A lone tryptophan, flanked by glutamates, marks a largely acidic site on the target, a cupin family protein from Verrucomicrobiota. An 85-residue minibinder faces this site with two helices. All the structures and binding outcomes here are computed predictions, not experimental measurements.

Target sequence: MRAEEVVERLELERIEHEGGFFRRIHTGETDASGRARSTTIYALFTREEFSALHRLDAVEQFFFLDGDAFEVFRIGEDGAGRWDVLGRDFEKGESPHLVFEPGLWFGGAPLVDGENGWTLMSCVVTPGFEWEGFEIGQRDELVATYPECGDAVRRLTR

Starting binder: GKEYIAEIKNDEAEVVVYEEDGKYYIIVEDGKGNVKDVVEVDSLDQLAAALRKLRRKYRENRKMRSAIFSANVEVMRKIQREAAQ

Backbone model:
């Protein structure tokens, strides 16, 4: 199945700034600050429409659903970068679930050698996603701040 | 005295968030030390909401909105810690 068919069947729309395609499928109750307690989406990424490096003011969880395994890059509090793989092949060390803590940079793309060319996942943000709690990574700034992460930053920024 | 929740500084902005006498305060300064905003609220939830509003206000000043974002992350972490108690 091609990415376009999955986008059509799940009624996904393009994600501004980050890249990829999504549809909001659940919004939790509003808390006392006026923010949803959680939000859940389908998200589909391709190598062209990858998840550009970004950070949130909330916890984001990735749940693998279908397609190719998804390489994830993240920068820890110490400024060190690491790669993880979201997927179902436990023999290869892939994890079907990843958690991203508030304030730290992360992003990713489907593995280059995957058969499908896309990754479908569900993303849960707690408390719920708001654009006011989102920051897209700027290539020049990230390279300057994290010089040892330069190759990954260049791959995962627009 | 003041219990600081966040103290964020970059080359164009400084954002300080603190609690004093049961109230919460946000002070936003530019890179020259001029005070641009002072906010007083009564709860952590109101504090988080105020920081999101300030990020919208300064959305065209990238360094200012980034400092406000970082301050908001610290406030959200504090809310999470208190909810876990």
């Amino acid at each position: 199945m091609r990415a376009e068919e999955v986008v059509e069947r799940l009624e996904l729309e393009r994600i501004e700034h980050e890249g990829g395609f999504f549809r909001r499928i659940h919004t939790g109750e509003t808390d006392a600050s006026g923010r949803a307690r959680s939000t859940t989406i389908y998200a589909l990424f391709t190598r062209e429409e990858f998840s550009a490096l970004h950070r949130l003011d909330a916890v984001e969880q990735f749940f693998f659903l279908d397609g190719d395994a998804f390489e994830v890059f993240r920068i820890g509090e110490d400024g060190a970068g690491r790669w993880d793989v979201l997927g179902r092949d436990f023999e290869k060390g892939e994890s079907p679930h990843l958690v991203f803590e508030p304030g730290l940079w992360f992003g990713g793309a489907p593995l280059v050698d995957g058969e499908n060319g896309w990754t479908l996942m569900s993303c849960v943000v707690t408390p719920g996603f708001e654009w006011e709690g989102f920051e897209i990574g700027q290539r020049d700034e990230l390279v300057a701040t994290y010089p040892e992460c330069g190759d990954a930053v260049r791959r995962l920024t627009r | 005295g003041k219990e600081y929740i966040a103290e964020i500084k970059n080359d164009e902005a400084e954002v300080v968030v603190y609690e004093e006498d049961g109230k919460y305060y946000i002070i936003v300064e530019d890179g020259k030390g001029n005070v641009k905003d002072v906010v007083e609220v009564d709860s952590l939830d109101q504090l988080a909401a105020a920081l999101r509003k300030l990020r919208r206000k300064y959305r065209e000043n990238r360094k200012m909105r980034s400092a406000i974002f970082s301050a908001n992350v610290e406030v959200m972490r504090k809310i999470q810690r208190e909810a876990a108690q």

Each mutant is made from the best design so far and compared with it. Replacements are always in the binder.

Met76Arg/Arg77Ala is disfavored by the calculation. In the binder's second helix, Met76 rests against target Pro127, while Arg77 forms a salt bridge with target Glu77 and a hydrogen bond to the backbone of target Pro102. The mutant gives up these contacts and brings a positive charge near target Arg35, so either replacement could be responsible.

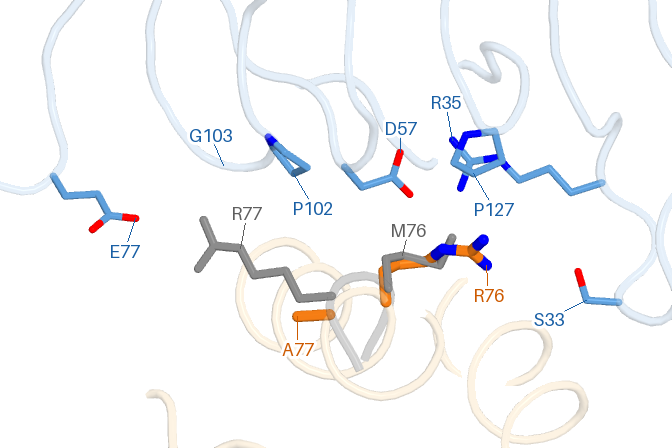
Met76Arg/Arg77Ala, with old side chains in gray, new ones in orange, and target residues including Arg35, Glu77, Pro102 and Pro127 in blue. In every panel, a dashed line is a polar contact in that particular model; the text follows the consensus of the predictions, so the two can differ.

Asp45Tyr/Phe69Gly lowers predicted affinity. Binder Phe69, in the second helix, nestles among target Arg55, Leu56, Asp57, Gly133, Phe134 and Glu135, and glycine keeps none of that packing. In the first helix, the new tyrosine still touches target Ser33. The missing phenyl ring is the likelier cause, although its effect is not isolated.

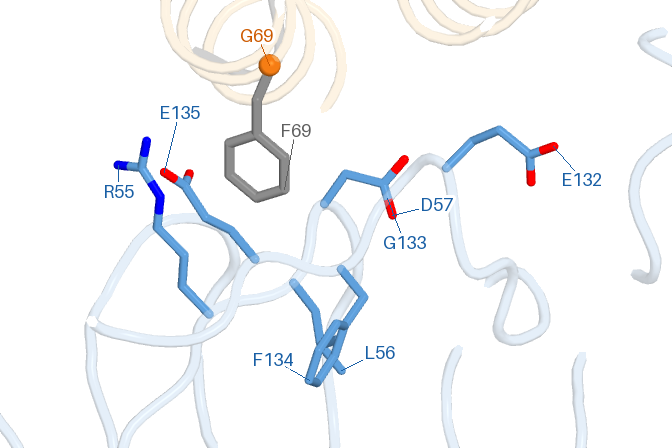
Phe69Gly beside target Arg55 to Asp57 and Glu132 to Glu135.

Val17Ala/Glu74Ala is favored by the calculation and becomes the best design so far. Neither position, in the binder's second strand and second helix respectively, makes lasting contact with the target before or after. Elsewhere, the first helix loses contacts with target Ala32 and Ser33. The contacts do not explain the gain.

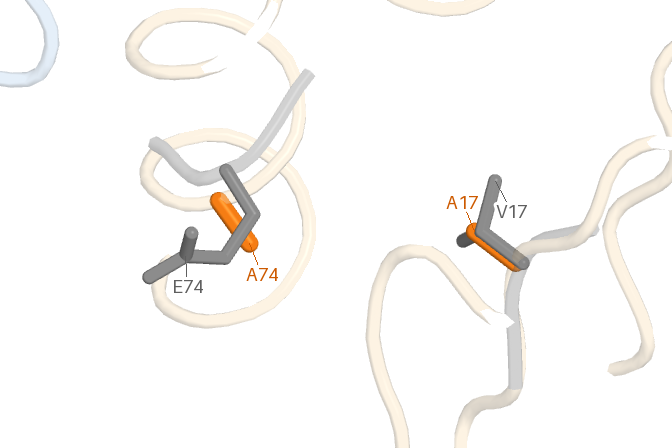
Val17Ala/Glu74Ala, with no target residue near enough to be drawn.

With Phe69Tyr, predicted affinity is much lower. Tyrosine gains a hydrogen bond to the backbone of target Gly133, but no longer lies against target Leu56, Phe134 or Glu135. Binder Arg55 also loses its hydrogen bond to the Phe134 backbone. The added hydroxyl probably shifts the ring out of a close fit, at a cost the new bond cannot repay.

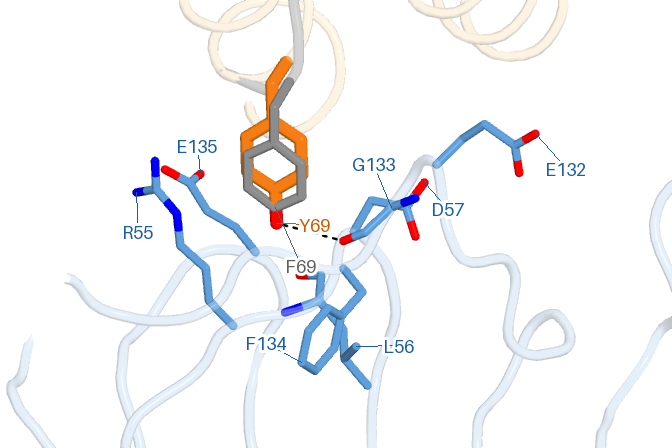
Phe69Tyr among target Arg55, Leu56, Gly133, Phe134 and Glu135.

The calculation disfavors Arg56Lys/Arg62Tyr. Arg56, in the binder's first helix, pairs with target Glu132, which the shorter lysine scarcely reaches. Arg62, in the second helix, pairs with target Glu141, which tyrosine touches without offering a charge. The lost salt bridges plausibly account for the result, in unknown shares.

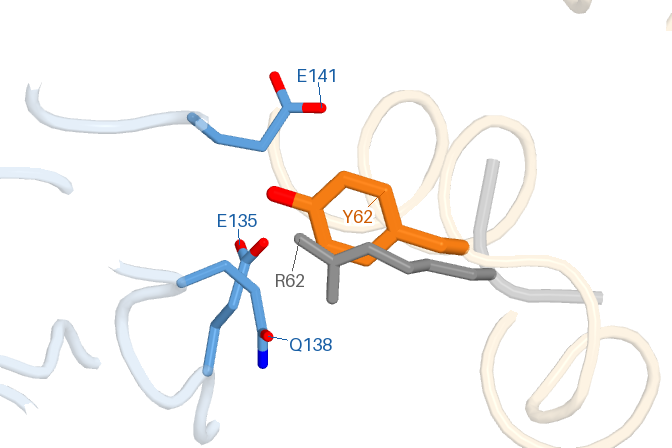
Arg62Tyr near target Glu135, Gln138 and Glu141.

Ser66Arg/Gln80Leu raises predicted affinity, and both second-helix replacements are carried forward. Where serine makes a hydrogen bond to target Glu135, arginine forms salt bridges with that residue and target Glu141, apparently outweighing its closeness to the target's positive Arg55. Leucine lies against target Pro102, as glutamine does, and may suit that nonpolar ring better. Either or both could contribute.

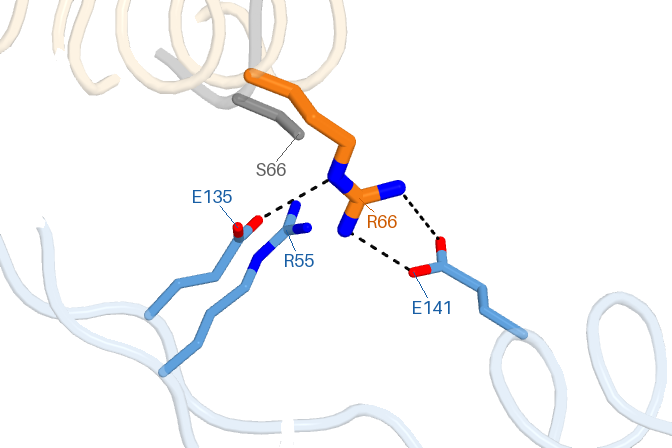
Ser66Arg with target Arg55, Glu135 and Glu141.

Met64Ala/Ala67Leu leaves predicted affinity essentially unchanged and is not kept. Both positions belong to the binder's second helix, but neither the old nor the new side chains engage the target consistently, which fits the neutral result.

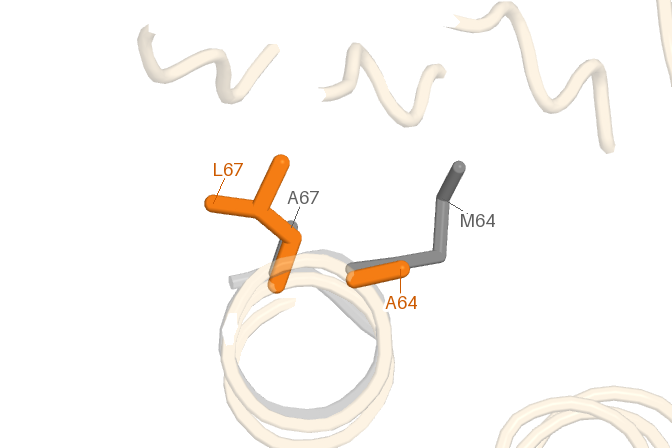
Met64Ala/Ala67Leu, with no target residue close enough to appear.

Met76Glu/Leu80Met is strongly disfavored by the calculation. Binder Met76 lies against target Asp57 and Pro127. Glutamate trades that packing for a salt bridge with target Arg35 and places its negative charge near Asp57, probably a poor exchange. Methionine at binder position 80 keeps contact with target Pro102 and adds Val59. Contacts also shift along the first helix, so the loss cannot be assigned to one position.

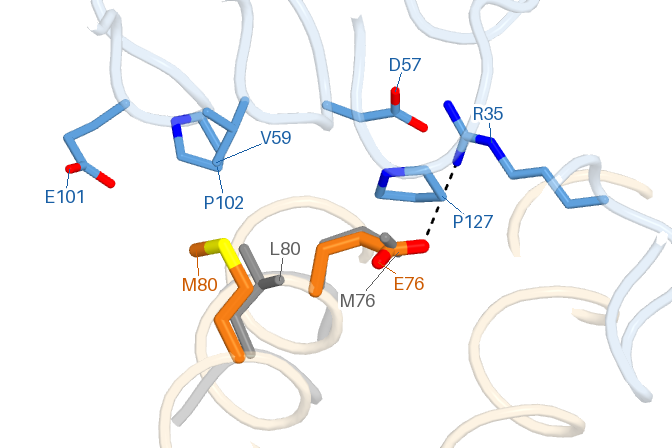
Met76Glu/Leu80Met near target Arg35, Asp57, Val59, Pro102 and Pro127.

For Val73Trp/Leu80Met, predicted affinity is far lower. Val73, in the binder's second helix, fits against target Asp57, Pro102 and Gly103, with binder Leu80 also on Pro102. The mutant cannot be placed reliably on the target, so its contacts are unknown. Tryptophan may be too bulky for the valine's space, though Leu80Met, shared with the preceding mutant, may also do harm.

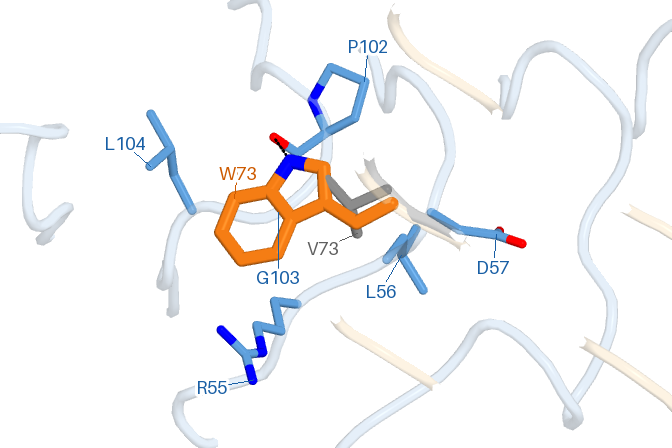
Val73Trp beside target Asp57, Pro102, Gly103 and Leu104.

Phe69Tyr/Leu80Asp sharply lowers predicted affinity. Tyrosine again bonds to the backbone of target Gly133 while losing contact with Leu56, Phe134 and Glu135. The aspartate touches target Val59 instead of Pro102. Since Phe69Tyr alone gives a large predicted loss, little can be concluded about the aspartate.

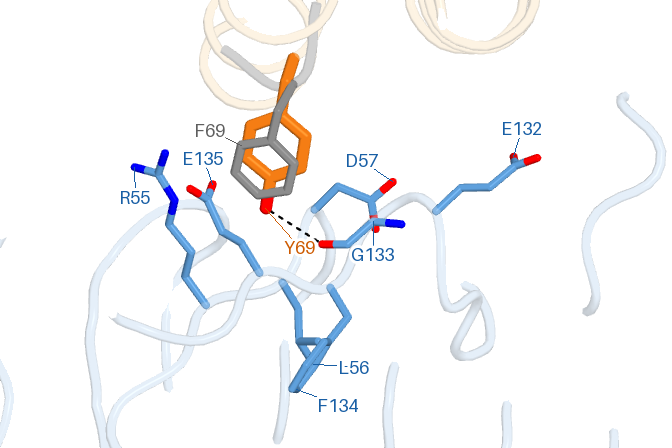
Phe69Tyr with target Arg55 to Asp57 and Glu132 to Glu135.

The calculation heavily disfavors Ala49Asn/Phe69Ala. In the first helix, asparagine makes fuller contact with target Ser33 than the original alanine does. At binder position 69, however, a methyl group holds none of the ring's contacts. As with glycine, the vacated space is the most plausible cause.

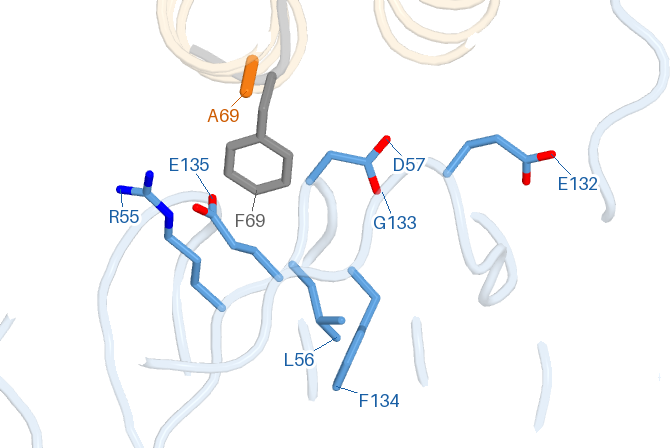
Phe69Ala among target Arg55, Leu56, Gly133, Phe134 and Glu135.

Met76Ser/Arg81Lys has much lower predicted affinity. Serine makes a hydrogen bond to the backbone of target Asp57 in place of methionine's packing against Asp57 and Pro127, and binder Val73 loses its own contact with Asp57. Binder position 81, further along the second helix, has no lasting target contact with either side chain. This suggests that a small polar group is a poor substitute for methionine's nonpolar reach.

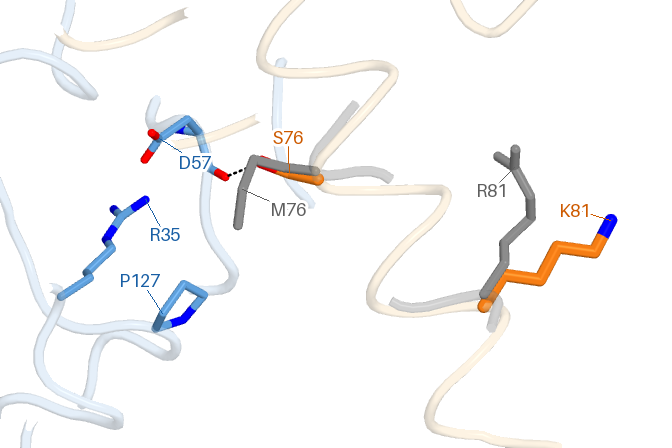
Met76Ser/Arg81Lys with target Arg35, Asp57 and Pro127.

Arg52Lys/Arg55Ile is roughly neutral in the calculation, so the best design so far stands. Both positions lie in the binder's first helix. Lysine preserves the salt bridge to target Glu130 and no longer sits against target Arg35. Isoleucine leans on target Glu132, giving up arginine's hydrogen bonds to the target backbone at Glu132 and Phe134 and its salt bridge with Glu135. Meanwhile, binder Arg65 gains a bond to the Phe134 backbone, and the gains and losses may cancel.

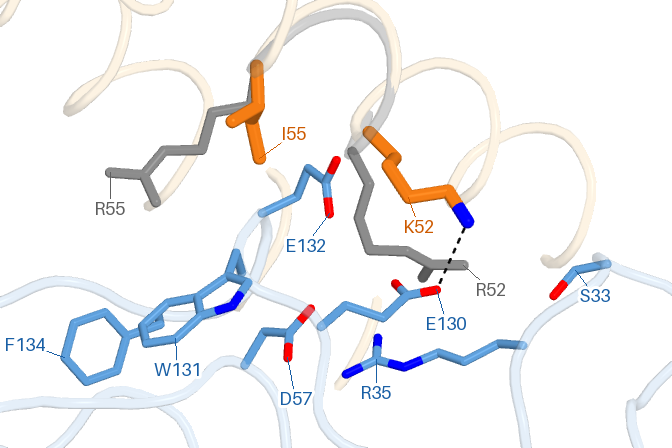
Arg52Lys/Arg55Ile near target Arg35, Glu130, Trp131, Glu132 and Phe134.

Predicted affinity is lower for Arg77Tyr. Tyrosine retains both the packing against target Pro102 and the hydrogen bond to its backbone, but lacks the salt bridge with target Glu77. This single replacement therefore points to the value of the positive charge.

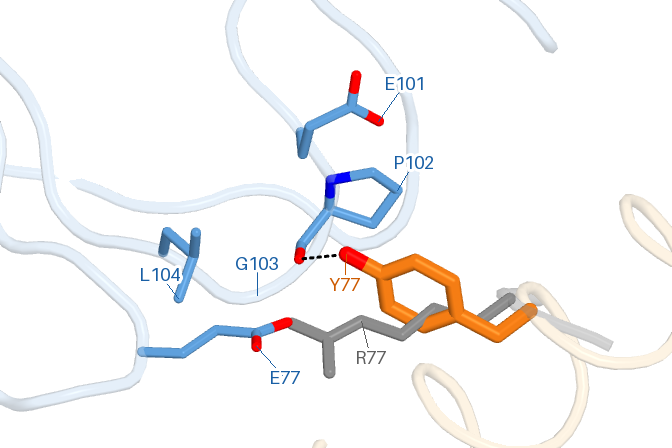
Arg77Tyr beside target Glu77, Pro102 and Gly103.

Ala49Thr/Arg77Gly is disfavored by a wide margin in the calculation. Threonine, like alanine, only grazes target Ser33. Glycine abandons target Glu77 and Pro102, while binder Met76 loses its packing against target Asp57 and binder Arg52 its packing against target Glu130. Besides removing contacts, glycine may loosen the second helix, though a cost from threonine is not excluded.

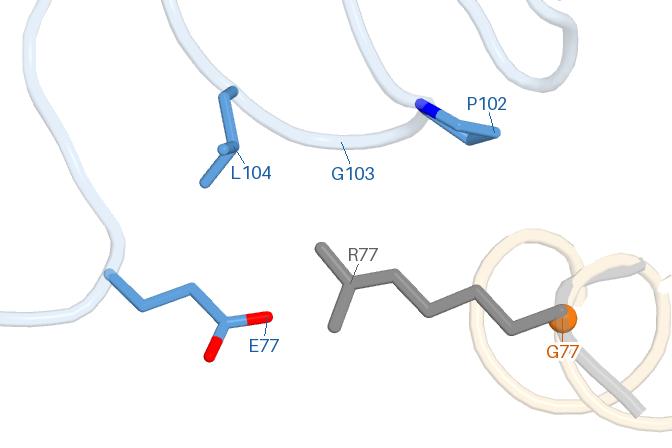
Arg77Gly with target Glu77, Pro102, Gly103 and Leu104.

Arg55Val gives higher predicted affinity and is kept. Valine rests against target Glu132, surrendering arginine's backbone hydrogen bonds and its salt bridge with target Glu135, while binder Arg65 takes up a bond to the backbone of target Phe134. A compact side chain may leave room for Arg65 to reach the target. Isoleucine shows the same exchange without a net gain, however, and the difference could lie in its larger size or in the accompanying Arg52Lys.

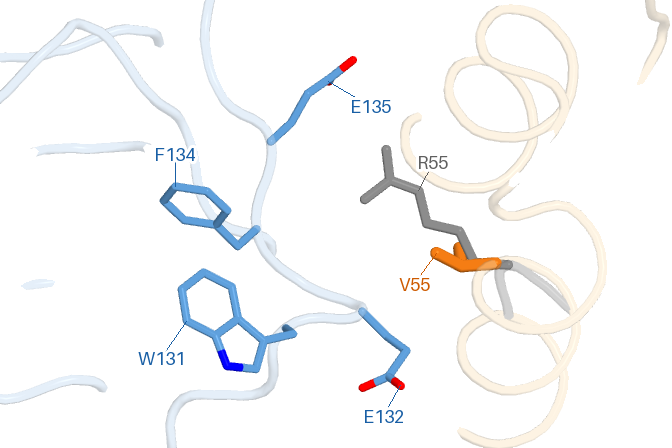
Arg55Val near target Trp131, Glu132, Phe134 and Glu135.

The best design overall carries Val17Ala/Arg55Val/Ser66Arg/Glu74Ala/Gln80Leu. Its predicted affinity is far higher than that of the starting binder, and its interface is modelled with confidence.

Final binder: GKEYIAEIKNDEAEVVAYEEDGKYYIIVEDGKGNVKDVVEVDSLDQLAAALRKLVRKYRENRKMRRAIFSANVAVMRKILREAAQ

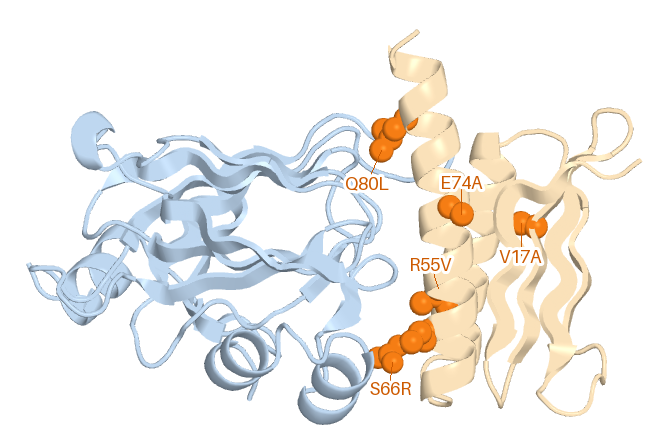
The whole final complex, with the target in pale blue, the binder in pale orange, and side chains that differ from the start as orange spheres.

Against this target, the predictions favor a closely fitted nonpolar center bordered by positive charge. The binder's second helix supplies the center: Phe69 against target Arg55, Leu56 and Gly133 to Glu135, Val73 against target Asp57, Pro102 and Gly103, and Met76 against target Asp57 and Pro127. Binder Asn72 adds a hydrogen bond to Asp57, although no mutant tests it.

Around this center, binder arginines 52, 56, 62 and 77 pair with target glutamates 130, 132, 141 and 77 respectively. Binder Arg66, favored together with Leu80, bridges target Glu135 and Glu141. Binder position 55 is an exception, where valine is preferred to arginine, with binder Arg65 bonding to the target backbone at Trp131 and Phe134.

The predictions argue against shrinking the ring at binder position 69 or adding a hydroxyl to it, and against removing the charge at 77. On the less direct evidence of paired replacements, they also disfavor a bulky residue at 73, a charged or small polar one at 76, methionine at 80, and loss of the salt bridges at 56 and 62. In the nonpolar center, no mutant that trades packing for a new hydrogen bond or salt bridge is favored.